# Reading a nanobody's grip on a SLAP domain, edit by edit

What does a binder do with a tryptophan that sits on a helix, beside acidic residues and close to a greasy strand? That is the puzzle posed by this target, a SLAP domain-containing protein from Ornithinibacillus. The binder is a nanobody, a single antibody domain that reaches its target mostly through three loops, CDR1 to CDR3. Everything here is computed: the structures are models, and each verdict comes from a model's judgement of the interface, not from a laboratory assay.

Target sequence: MQQLQFESAWDKTIANDDREHIIQVFNKNMDLYHQSQGISFTSLRYAKNHKDDLLVIAIVHNTTNEPFIFKDQMVSYTVNHELIGEYSFSISVDHLPPKTSMPWTFIYPKGTYSLEVNKLGVLKLED

Starting nanobody: EVQLVESGGGLVQAGGSLRLSCVASGINISFNLMAWYRQPPGNERDWVATIFIGLIDYADSVKGRFTVSRDNAKNTLYLQMNSLEPEDTATYYCWDDYKDIWGQGTLVTVSS

The two are predicted to dock like this:
């Protein structure tokens, strides 16, 4: 059965209401985790910081029976079928365990993403 | 009407503490990226701290002394300022990224 885990730094800093919202989103999609095998994402929010980096918060899902080492992985961000950005990410855990989902912030530095739209986009693992 | 209202500024001795509040109305601040900025007298507005989901970041000059937090039930953003220095004297503003809206500011004066 798919499980939701919070990385320790996330666990220490997240507000209770935000944690509960993430839990609700995770539970609402439970049926979908049985239908696919791979690495996928559920986008939660986007924002820009003071440096004009694009921040995308998502739940990362490993729906396989194998641990996944999320290191130097190209992740695209698409809005309305248009590619906004692609960037290589490493998640700071040793691996994403089998049947495990984990929230994470994907930061696209200024200059690595194009035209901003006012709509939450879709993350996809490339390669 | 969407509005951010800061409060809690005032005069404080160096080494002292203040807690600033930013009450939001007309928007729900849950899941929003929000920030504190400050404008020292005669200077430009500088970034102080950012809070998002699972991410809190500080300017180097305030790291370890300032703590940003929020209470979603009260729709309020906070800035706890400890070990205040005269260089912290500024008008402090809260900002919400989602609506790109600023508060009116609250003045903090730190005397030596």
């Amino acid at each position: 059965m798919q499980q939701l885990q919070f990385e320790s730094a996330w666990d220490k800093t997240i507000a209770n209401d935000d944690r509960e919202h993430i839990i609700q989103v995770f539970n609402k999609n439970m049926d979908l985790y049985h239908q696919s095998q791979g690495i996928s994402f559920t986008s939660l929010r986007y924002a820009k910081n003071h440096k004009d980096d694009l921040l995308v918060i998502a739940i990362v899902h490993n729906t396989t029976n194998e641990p996944f080492i999320f290191k130097d992985q190209m992740v695209s961000y698409t809005v309305n079928h248009e590619l906004i950005g692609e960037y290589s990410f490493s998640i700071s855990v040793d691996h994403l365990p089998p049947k495990t989902s984990m929230p994470w912030t994907f930061i696209y530095p200024k200059g690595t993403y194009s035209l901003e739209v006012n709509k939450l986009g879709v993350l996809k693992l490339e390669d | 009407e969407v509005q951010l209202v800061e409060s809690g500024g005032g005069l404080v001795q160096a080494g002292g503490s203040l807690r600033l509040s930013c009450v939001a109305s007309g928007i729900n601040i849950s899941f929003n990226l929000m920030a504190w900025y400050r404008q020292p007298p005669g200077n430009e507005r500088d970034w102080v701290a950012t809070i998002f989901i699972g991410l809190i970041d500080y300017a180097d000059s305030v790291k370890g002394r300032f703590t940003v937090s929020r209470d979603n039930a009260k729709n309020t953003l906070y800035l706890q300022m400890n070990s205040l220095e005269p260089e912290d004297t500024a008008t402090y503003y809260c900002w919400d990224d989602y609506k790109d809206i600023w508060g009116q500011g609250t003045l903090v004066t730190v005397s030596s």

Residues are numbered sequentially along each chain. The tryptophan is the target's Trp10. Around it lie Asp17, Asp18 and His21 on helices, and Arg45 to Asn49, Leu55 and Ile57 on strands. In the starting model, the binder's Ile53 packs against Trp10, Phe52 covers Arg45, Ala47, Leu55 and Ile57, and Leu33 rests on Ala47 and Asn49. Phe31 sits near Asp18 and His21, while Asp97 meets Ala47. This design is the first baseline.

## S30W

Ser30, in CDR1, makes only marginal contact with the target's Asp18 and Arg45. What happens to predicted recognition of the target when this small polar residue becomes a large aromatic one?

Recognition is predicted to suffer, so the baseline stays as it is. Trp30 does find a surface, packing against the target's Asp17. One plausible reading is that a bulky, mostly apolar ring gains little from an acidic neighbour.

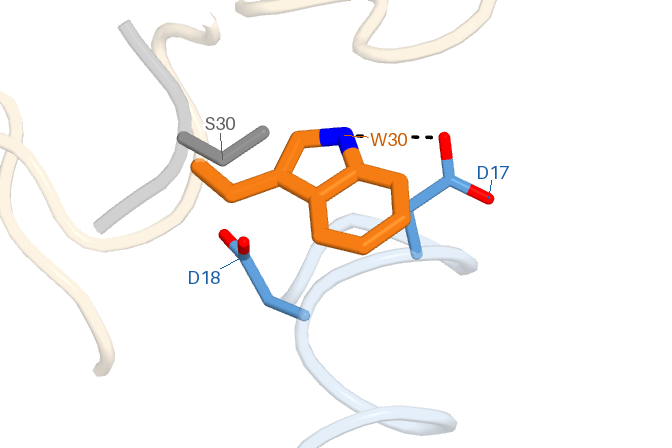
Close-up of S30W, with the old side chain gray, the new one orange and the target's Asp17 and Asp18 blue. Dashes in these pictures mark polar contacts in a single prediction; the text follows the consensus of the predictions, so the two can differ.

## L33D

Leu33, also in CDR1, packs against the target's Ala47 and Asn49. With aspartate there instead, does the binder become less sticky toward the target, as far as the model can tell?

Yes, much less sticky by prediction, and the baseline is kept. The model doesn't place Asp33 reliably enough for its contacts to be read. The likely problem is a negative charge where an apolar side chain had been resting partly on an alanine.

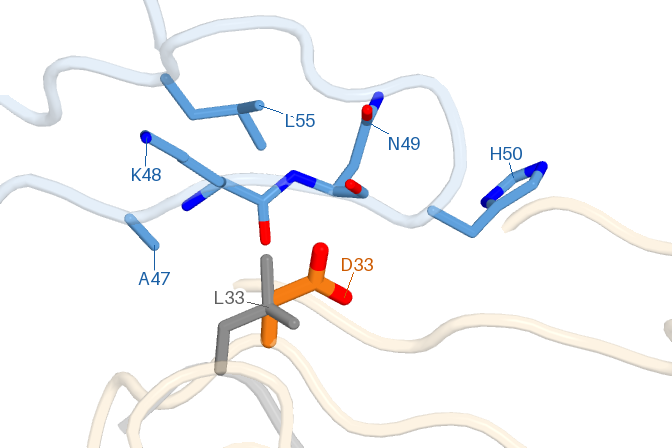
Close-up of L33D with the target's Ala47, Lys48, Asn49, His50 and Leu55.

## D97A

Asp97, in CDR3, packs against the target's Ala47. Does cutting it back to alanine weaken the predicted binding?

Yes, and by a large margin, so Asp97 remains in the baseline. Ala97 just grazes the target's Lys48, and the binder's Phe52 also loses its packing against Arg45. The loss probably reflects the missing acidic group, though the shorter side chain and the change at Phe52 may contribute too.

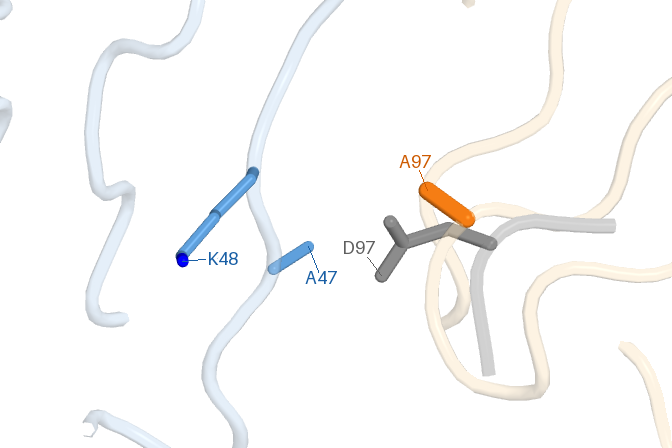
Close-up of D97A with the target's Ala47 and Lys48.

## L33K

Back at Leu33, which rests on the target's Ala47 and Asn49, this round brings in a long, positively charged lysine. How does that affect how well the binder is predicted to recognise the target?

Recognition is predicted to suffer badly, and the baseline doesn't move. Lys33, like Asp33, has no dependable modelled position, so there are no contacts to interpret. Since opposite charges both fail here, the likelier trouble is charge itself rather than its sign.

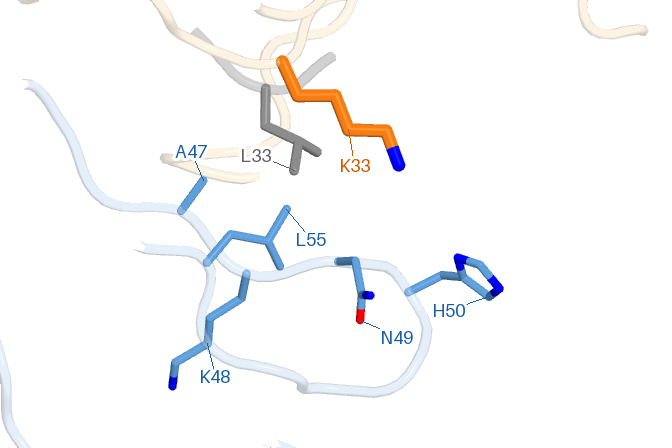
Close-up of L33K with the target's Ala47, Lys48, Asn49, His50 and Leu55.

## L33F

Suppose Leu33 stays apolar but grows into phenylalanine, on the same patch of Ala47 and Asn49. Is this variant expected to be less sticky toward the target?

Yes, far less sticky, and Leu33 is retained. Yet the contacts look richer: Phe33 packs against Ala47, Lys48, Asn49 and Leu55, the binder's Phe31 gains a backbone hydrogen bond to Asp18, and the binder's own Leu55 now packs on the target's Leu55. The contacts don't explain the drop; the extra bulk may simply fit poorly.

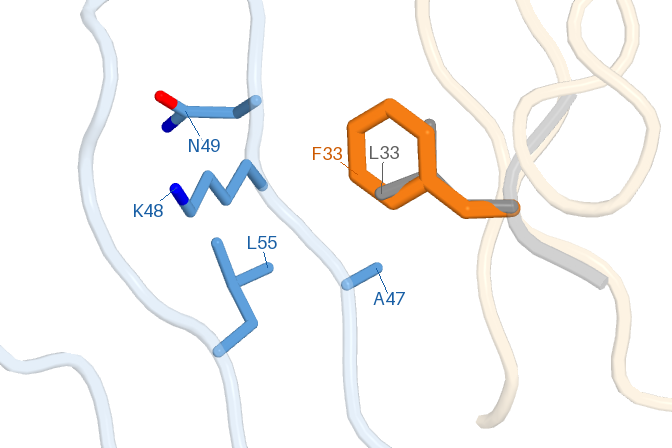
Close-up of L33F with the target's Ala47, Lys48, Asn49 and Leu55.

## N32L

Asn32, in CDR1, makes a hydrogen bond to the target's Arg45. Does replacing it with leucine, which cannot make that bond through its side chain, weaken the predicted binding?

No, the predicted binding looks unaffected, and the edit isn't carried forward. Leu32 only brushes Arg45. The hydrogen bond seems to contribute little overall, perhaps because a polar contact at a protein surface can be replaced by water.

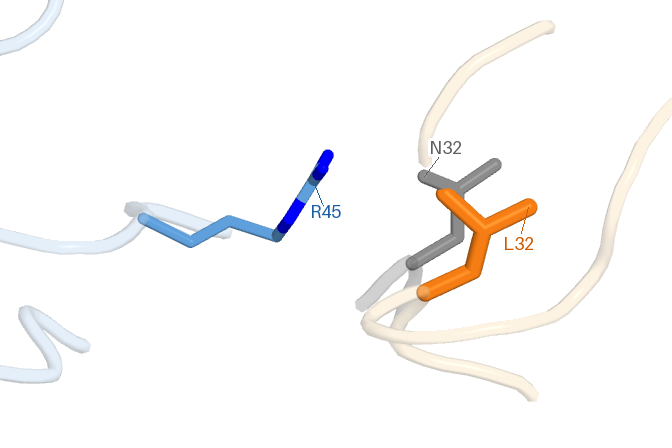
Close-up of N32L with the target's Arg45.

## I53L

Ile53, in CDR2, packs against the target's Trp10, Ile14, Asp18 and Ile57. Leucine has the same number of atoms but branches one carbon further out. What does that subtle change do to predicted recognition?

Recognition is predicted to improve, and I53L enters the baseline. Leu53 keeps Trp10, Asp18 and Ile57 but gives up its packing on Ile14. Elsewhere, the binder's Ser30 gains a hydrogen bond to Asp18, and Gly54 gains one from its backbone to Thr13. Leucine's different branching may suit the surface better, with those new bonds perhaps helping.

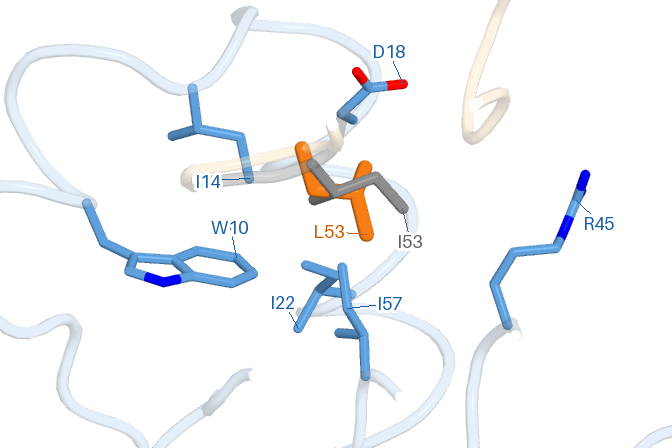
Close-up of I53L with the target's Trp10, Ile14, Asp18, Ile22, Arg45 and Ile57.

## Y98Q

Tyr98, in CDR3, has only a light contact with the target's Arg45. If glutamine takes its place, does the model expect a less sticky binder?

No, about equally sticky, so the baseline keeps Tyr98. Gln98 touches Arg45 just as lightly. With so little contact before or after, the exchange of an aromatic side chain for a polar one probably has little to act on.

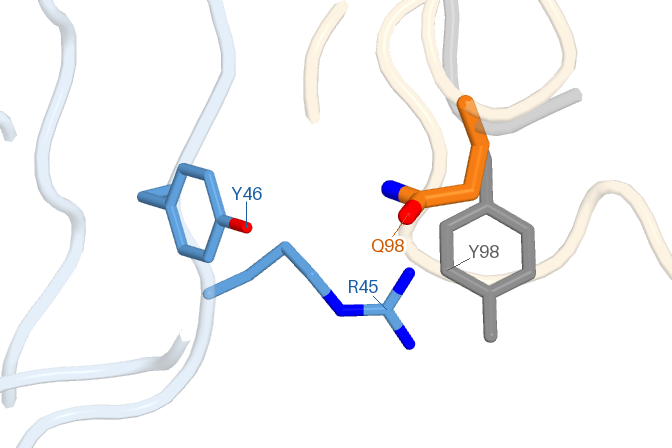
Close-up of Y98Q with the target's Arg45 and Tyr46.

## L55Y

The binder's Leu55, in CDR2, sits at the margin of the target's Trp10, Leu55 and Thr105. Does putting tyrosine at this position weaken the predicted binding?

No, it is predicted to strengthen it, and L55Y joins I53L in the baseline. Tyr55 packs firmly against the target's Leu55, Thr105 and Ile107, and the binder's Tyr98 now packs on Arg45. The larger aromatic side chain likely covers apolar surface that leucine leaves exposed.

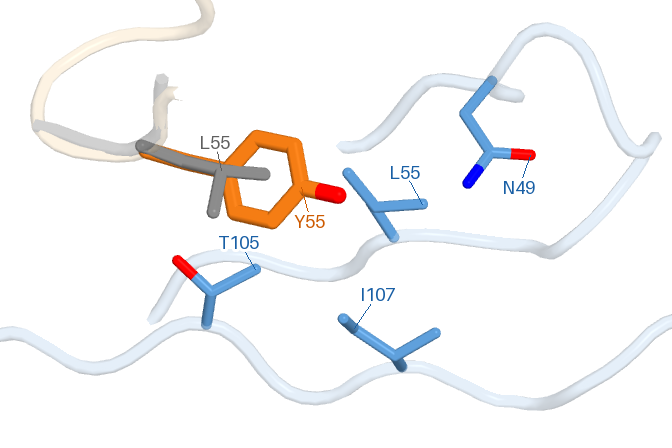
Close-up of L55Y with the target's Asn49, Leu55, Thr105 and Ile107.

## F52M

Phe52, in CDR2, lies across the target's Arg45, Tyr46, Ala47, Leu55 and Ile57. Methionine is also apolar, but flexible and not aromatic. How well is the binder expected to recognise the target with it?

Less well, according to the prediction, so Phe52 stays in the baseline. Met52 holds on to Arg45, Ala47, Leu55 and Ile57 but loses Tyr46, and the binder's Tyr98 no longer packs on Arg45. A flexible chain probably can't replace the broad, rigid face of an aromatic ring here.

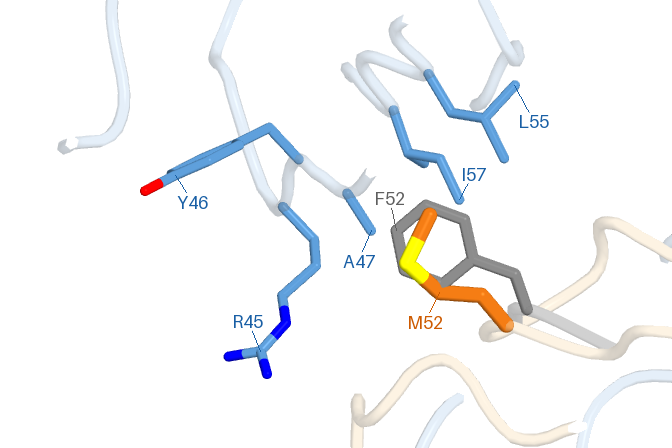
Close-up of F52M with the target's Arg45, Tyr46, Ala47, Leu55 and Ile57.

## F31M

Phe31, in CDR1, packs against the target's Asp18, His21 and Arg45, with a backbone hydrogen bond to Arg45. Would methionine here make the binder less sticky in the model's view?

No, it comes out equally sticky, and the baseline is unchanged. Met31 packs on the same three residues, while its backbone hydrogen bond goes to Asp18 instead. The preserved packing offers a simple explanation for the even result.

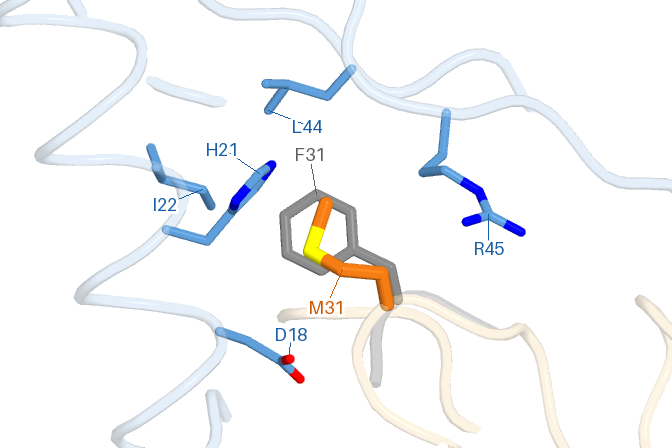
Close-up of F31M with the target's Asp18, His21, Ile22, Leu44 and Arg45.

## F31H

Now Phe31, with those same contacts to Asp18, His21 and Arg45, gives way to histidine, which is aromatic but polar. Does that weaken the predicted binding?

No clear effect is predicted, and Phe31 stays. His31 packs on Asp17, Asp18, His21 and Arg45, and both its side chain and its backbone hydrogen-bond to Asp18. Meanwhile Tyr98 loses its packing on Arg45. The new polar contacts may do no more than offset the apolar surface given up.

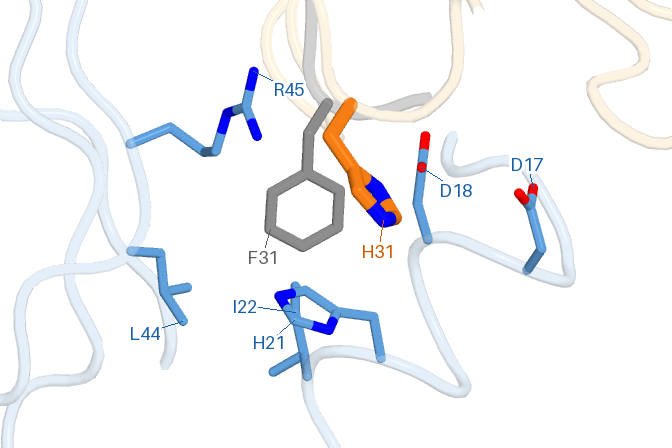
Close-up of F31H with the target's Asp17, Asp18, His21, Ile22, Leu44 and Arg45.

## G54I

Gly54, in CDR2, has no side chain and only skims the target's Ala9, Trp10, Thr13 and Ile14. What does a branched apolar side chain do for predicted recognition?

Recognition looks essentially the same in the model, so the baseline holds. Ile54 packs on Trp10, Thr13 and Ile14; Phe31 adds Ile22 and Leu44, and Tyr55 gains a hydrogen bond to Asn49. Against that, Tyr55 loses Thr105 and the binder's Ile56 loses Thr13. Gains and losses may roughly cancel.

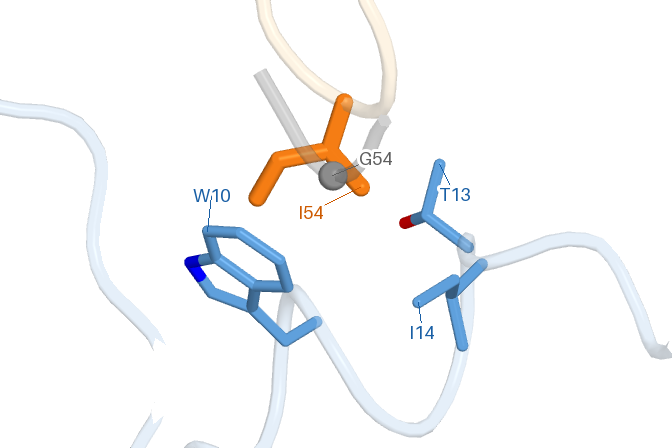
Close-up of G54I with the target's Trp10, Thr13 and Ile14.

## G54V

Valine is a slightly smaller branched choice for Gly54, beside the same Ala9, Trp10, Thr13 and Ile14. Is the binder predicted to become less sticky with it?

No, about equally sticky, and glycine remains. Val54 also packs on Trp10, Thr13 and Ile14. Leu33 gains packing on Asn49 and Tyr55 a hydrogen bond to it, but Tyr55 loses Thr105, Ile56 loses Thr13 and Tyr98 loses Arg45. Once more, added apolar contact seems to be offset nearby.

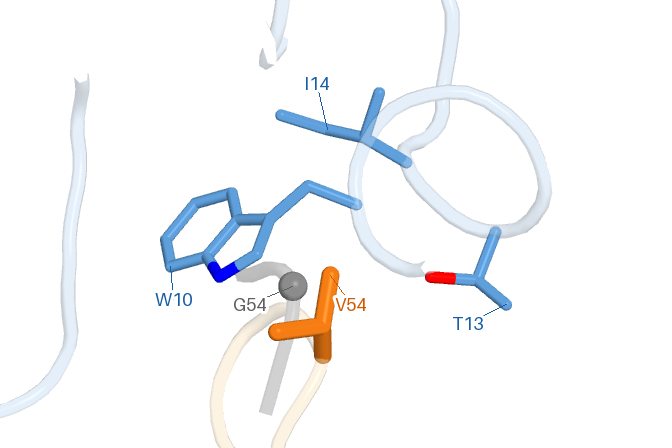
Close-up of G54V with the target's Trp10, Thr13 and Ile14.

## D97E

In the current baseline, Asp97 only lightly meets the target's Ala47 and Lys48. Glutamate keeps the negative charge and is one carbon longer. Does this edit weaken the predicted binding?

No, it is predicted to strengthen it, and the baseline now carries D97E alongside I53L and L55Y. Glu97 packs on Ala47, and its side chain hydrogen-bonds to the backbone of Lys48. Tyr98 loses its packing on Arg45, evidently without spoiling the result. The extra length probably lets the acid reach a partner.

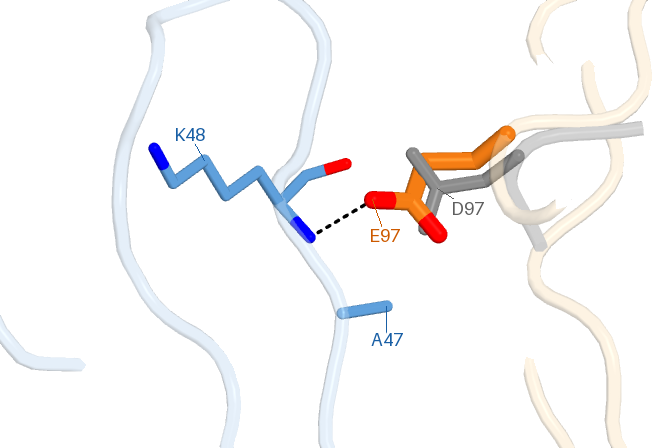
Close-up of D97E with the target's Ala47 and Lys48.

## L53V

Leu53 packs on the target's Trp10, Asp18 and Ile57. How would the shorter valine, branched close to the backbone, affect predicted recognition?

Recognition is predicted to suffer, so Leu53 stays. Oddly, Val53 packs on Trp10, Ile14, Asp18 and Ile57 and adds a backbone hydrogen bond to Thr105. Phe31 gains a backbone hydrogen bond to Asp18 and packing on Ile22, and Tyr55 a hydrogen bond to Asn49. Gly54 loses its backbone bond to Thr13. The tally doesn't explain the decline, though the branching may be unfavourable.

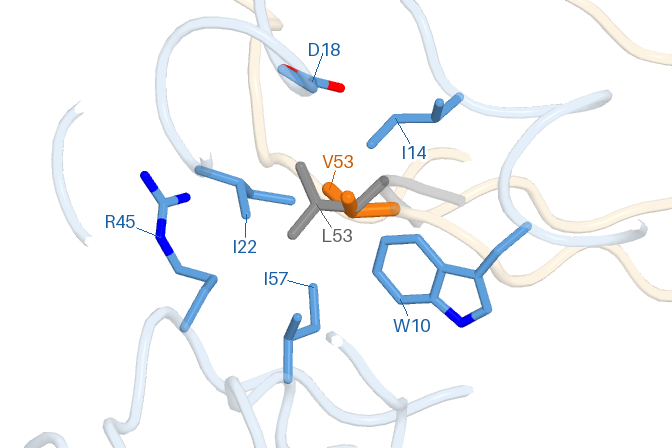
Close-up of L53V with the target's Trp10, Ile14, Asp18, Ile22, Arg45 and Ile57.

## F31K

Phe31 still packs on Asp18, His21 and Arg45, with its backbone bonded to Arg45. If a positively charged lysine replaces it, is the binder expected to be less sticky?

No, roughly as sticky as before, and the baseline is untouched. Lys31 packs only on His21 and Arg45, and the backbone hydrogen bond is gone. The contacts alone would suggest a loss; a general attraction between lysine and the nearby acidic residues may compensate.

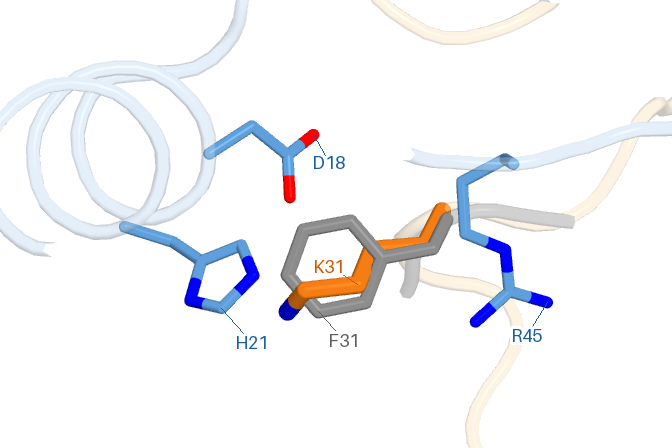
Close-up of F31K with the target's Asp18, His21 and Arg45.

## L53I

This round returns isoleucine to position 53, where Leu53 packs on Trp10, Asp18 and Ile57, now with Tyr55 and Glu97 in place. Does that weaken the predicted binding?

Yes, it does, and leucine is kept. Ile53 regains Ile14 and makes a backbone hydrogen bond to Thr105, while Tyr55 gains a hydrogen bond to Asn49 but loses its packing on Thr105. As with valine, more contacts at position 53 don't bring a better prediction, which again points tentatively to side-chain shape.

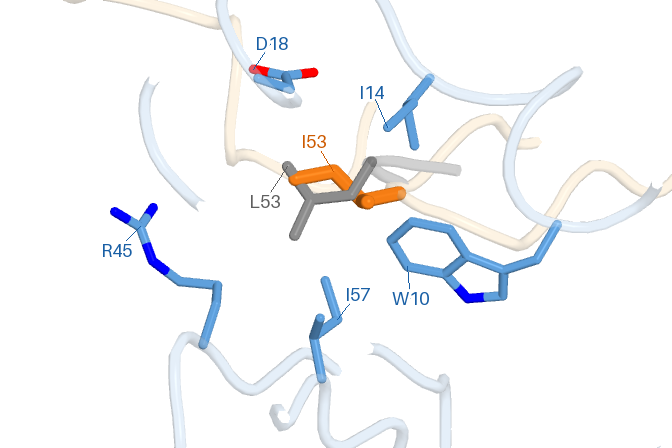
Close-up of L53I with the target's Trp10, Ile14, Asp18, Arg45 and Ile57.

## G54P

In this baseline, Gly54 makes a backbone hydrogen bond to the target's Thr13. What does proline, whose ring restricts the backbone, do to predicted recognition?

Recognition is predicted to suffer, leaving the baseline as it was. Pro54 packs on Trp10, but the bond to Thr13 disappears. Phe31 gains Ile22, and Leu53 gains Ile14 and a backbone hydrogen bond to Thr105 while losing Ile57; Ile56 loses Thr13. Proline's stiffness is a likely cause.

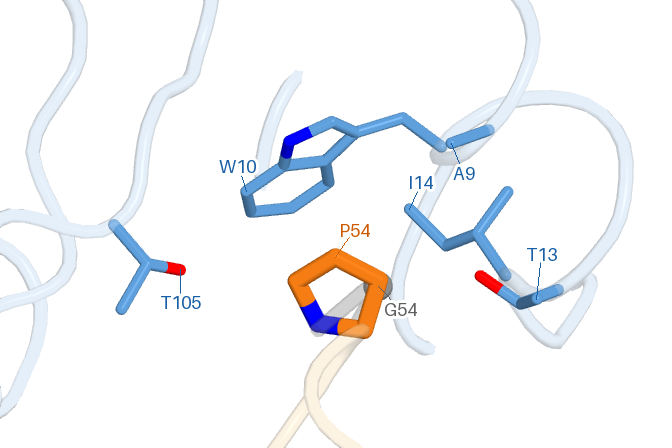
Close-up of G54P with the target's Ala9, Trp10, Thr13, Ile14 and Thr105.

## Which design comes out on top?

The best design is the starting nanobody with I53L/L55Y/D97E, and it is predicted to be far better than the start. Each edit helped when added singly to the baseline of its round, though none of the later two was tried alone on the original design.

Final nanobody: EVQLVESGGGLVQAGGSLRLSCVASGINISFNLMAWYRQPPGNERDWVATIFLGYIDYADSVKGRFTVSRDNAKNTLYLQMNSLEPEDTATYYCWDEYKDIWGQGTLVTVSS

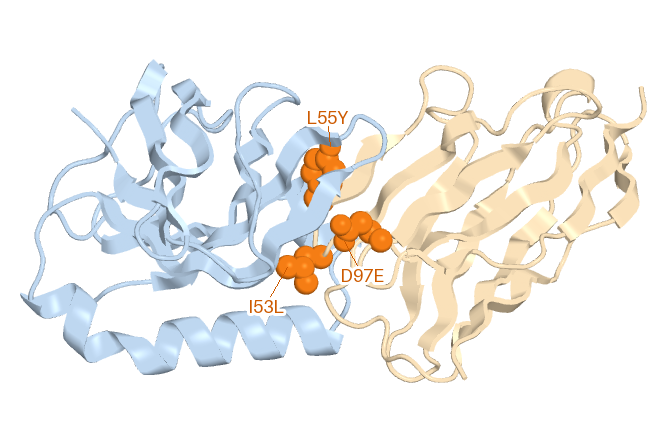
The whole final complex, with the target pale blue, the binder pale orange and the side chains that differ from the start shown as orange spheres.

## What does this target want from a binder?

The predictions favor an apolar centre with a well-placed acid beside it. At position 33, facing Ala47, they favor leucine: either charge, or the bulk of phenylalanine, costs a great deal. At 52, they favor phenylalanine over methionine across Arg45 to Ala47, Leu55 and Ile57. At 53, against Trp10, leucine is preferred to isoleucine and valine, even though those two touch more residues. At 55, tyrosine is favored over leucine, covering the target's Leu55, Thr105 and Ile107.

Position 97 calls for an acid, and the longer glutamate is preferred, with its bond to the backbone of Lys48. Alanine is a poor substitute.

Other positions are more forgiving. Phenylalanine, methionine, histidine and lysine are predicted to perform alike at 31, as do asparagine and leucine at 32, and tyrosine and glutamine at 98. Position 54 tolerates glycine, isoleucine or valine, but proline is best avoided, as is tryptophan at 30. Trp47, Arg70 and Asn72 also touch the target in the final model, but no round tests them.

The broader lesson is that counting contacts is not enough. Several edits add contacts and are still predicted to do worse, so what matters is which side chain makes them, and what its neighbours give up.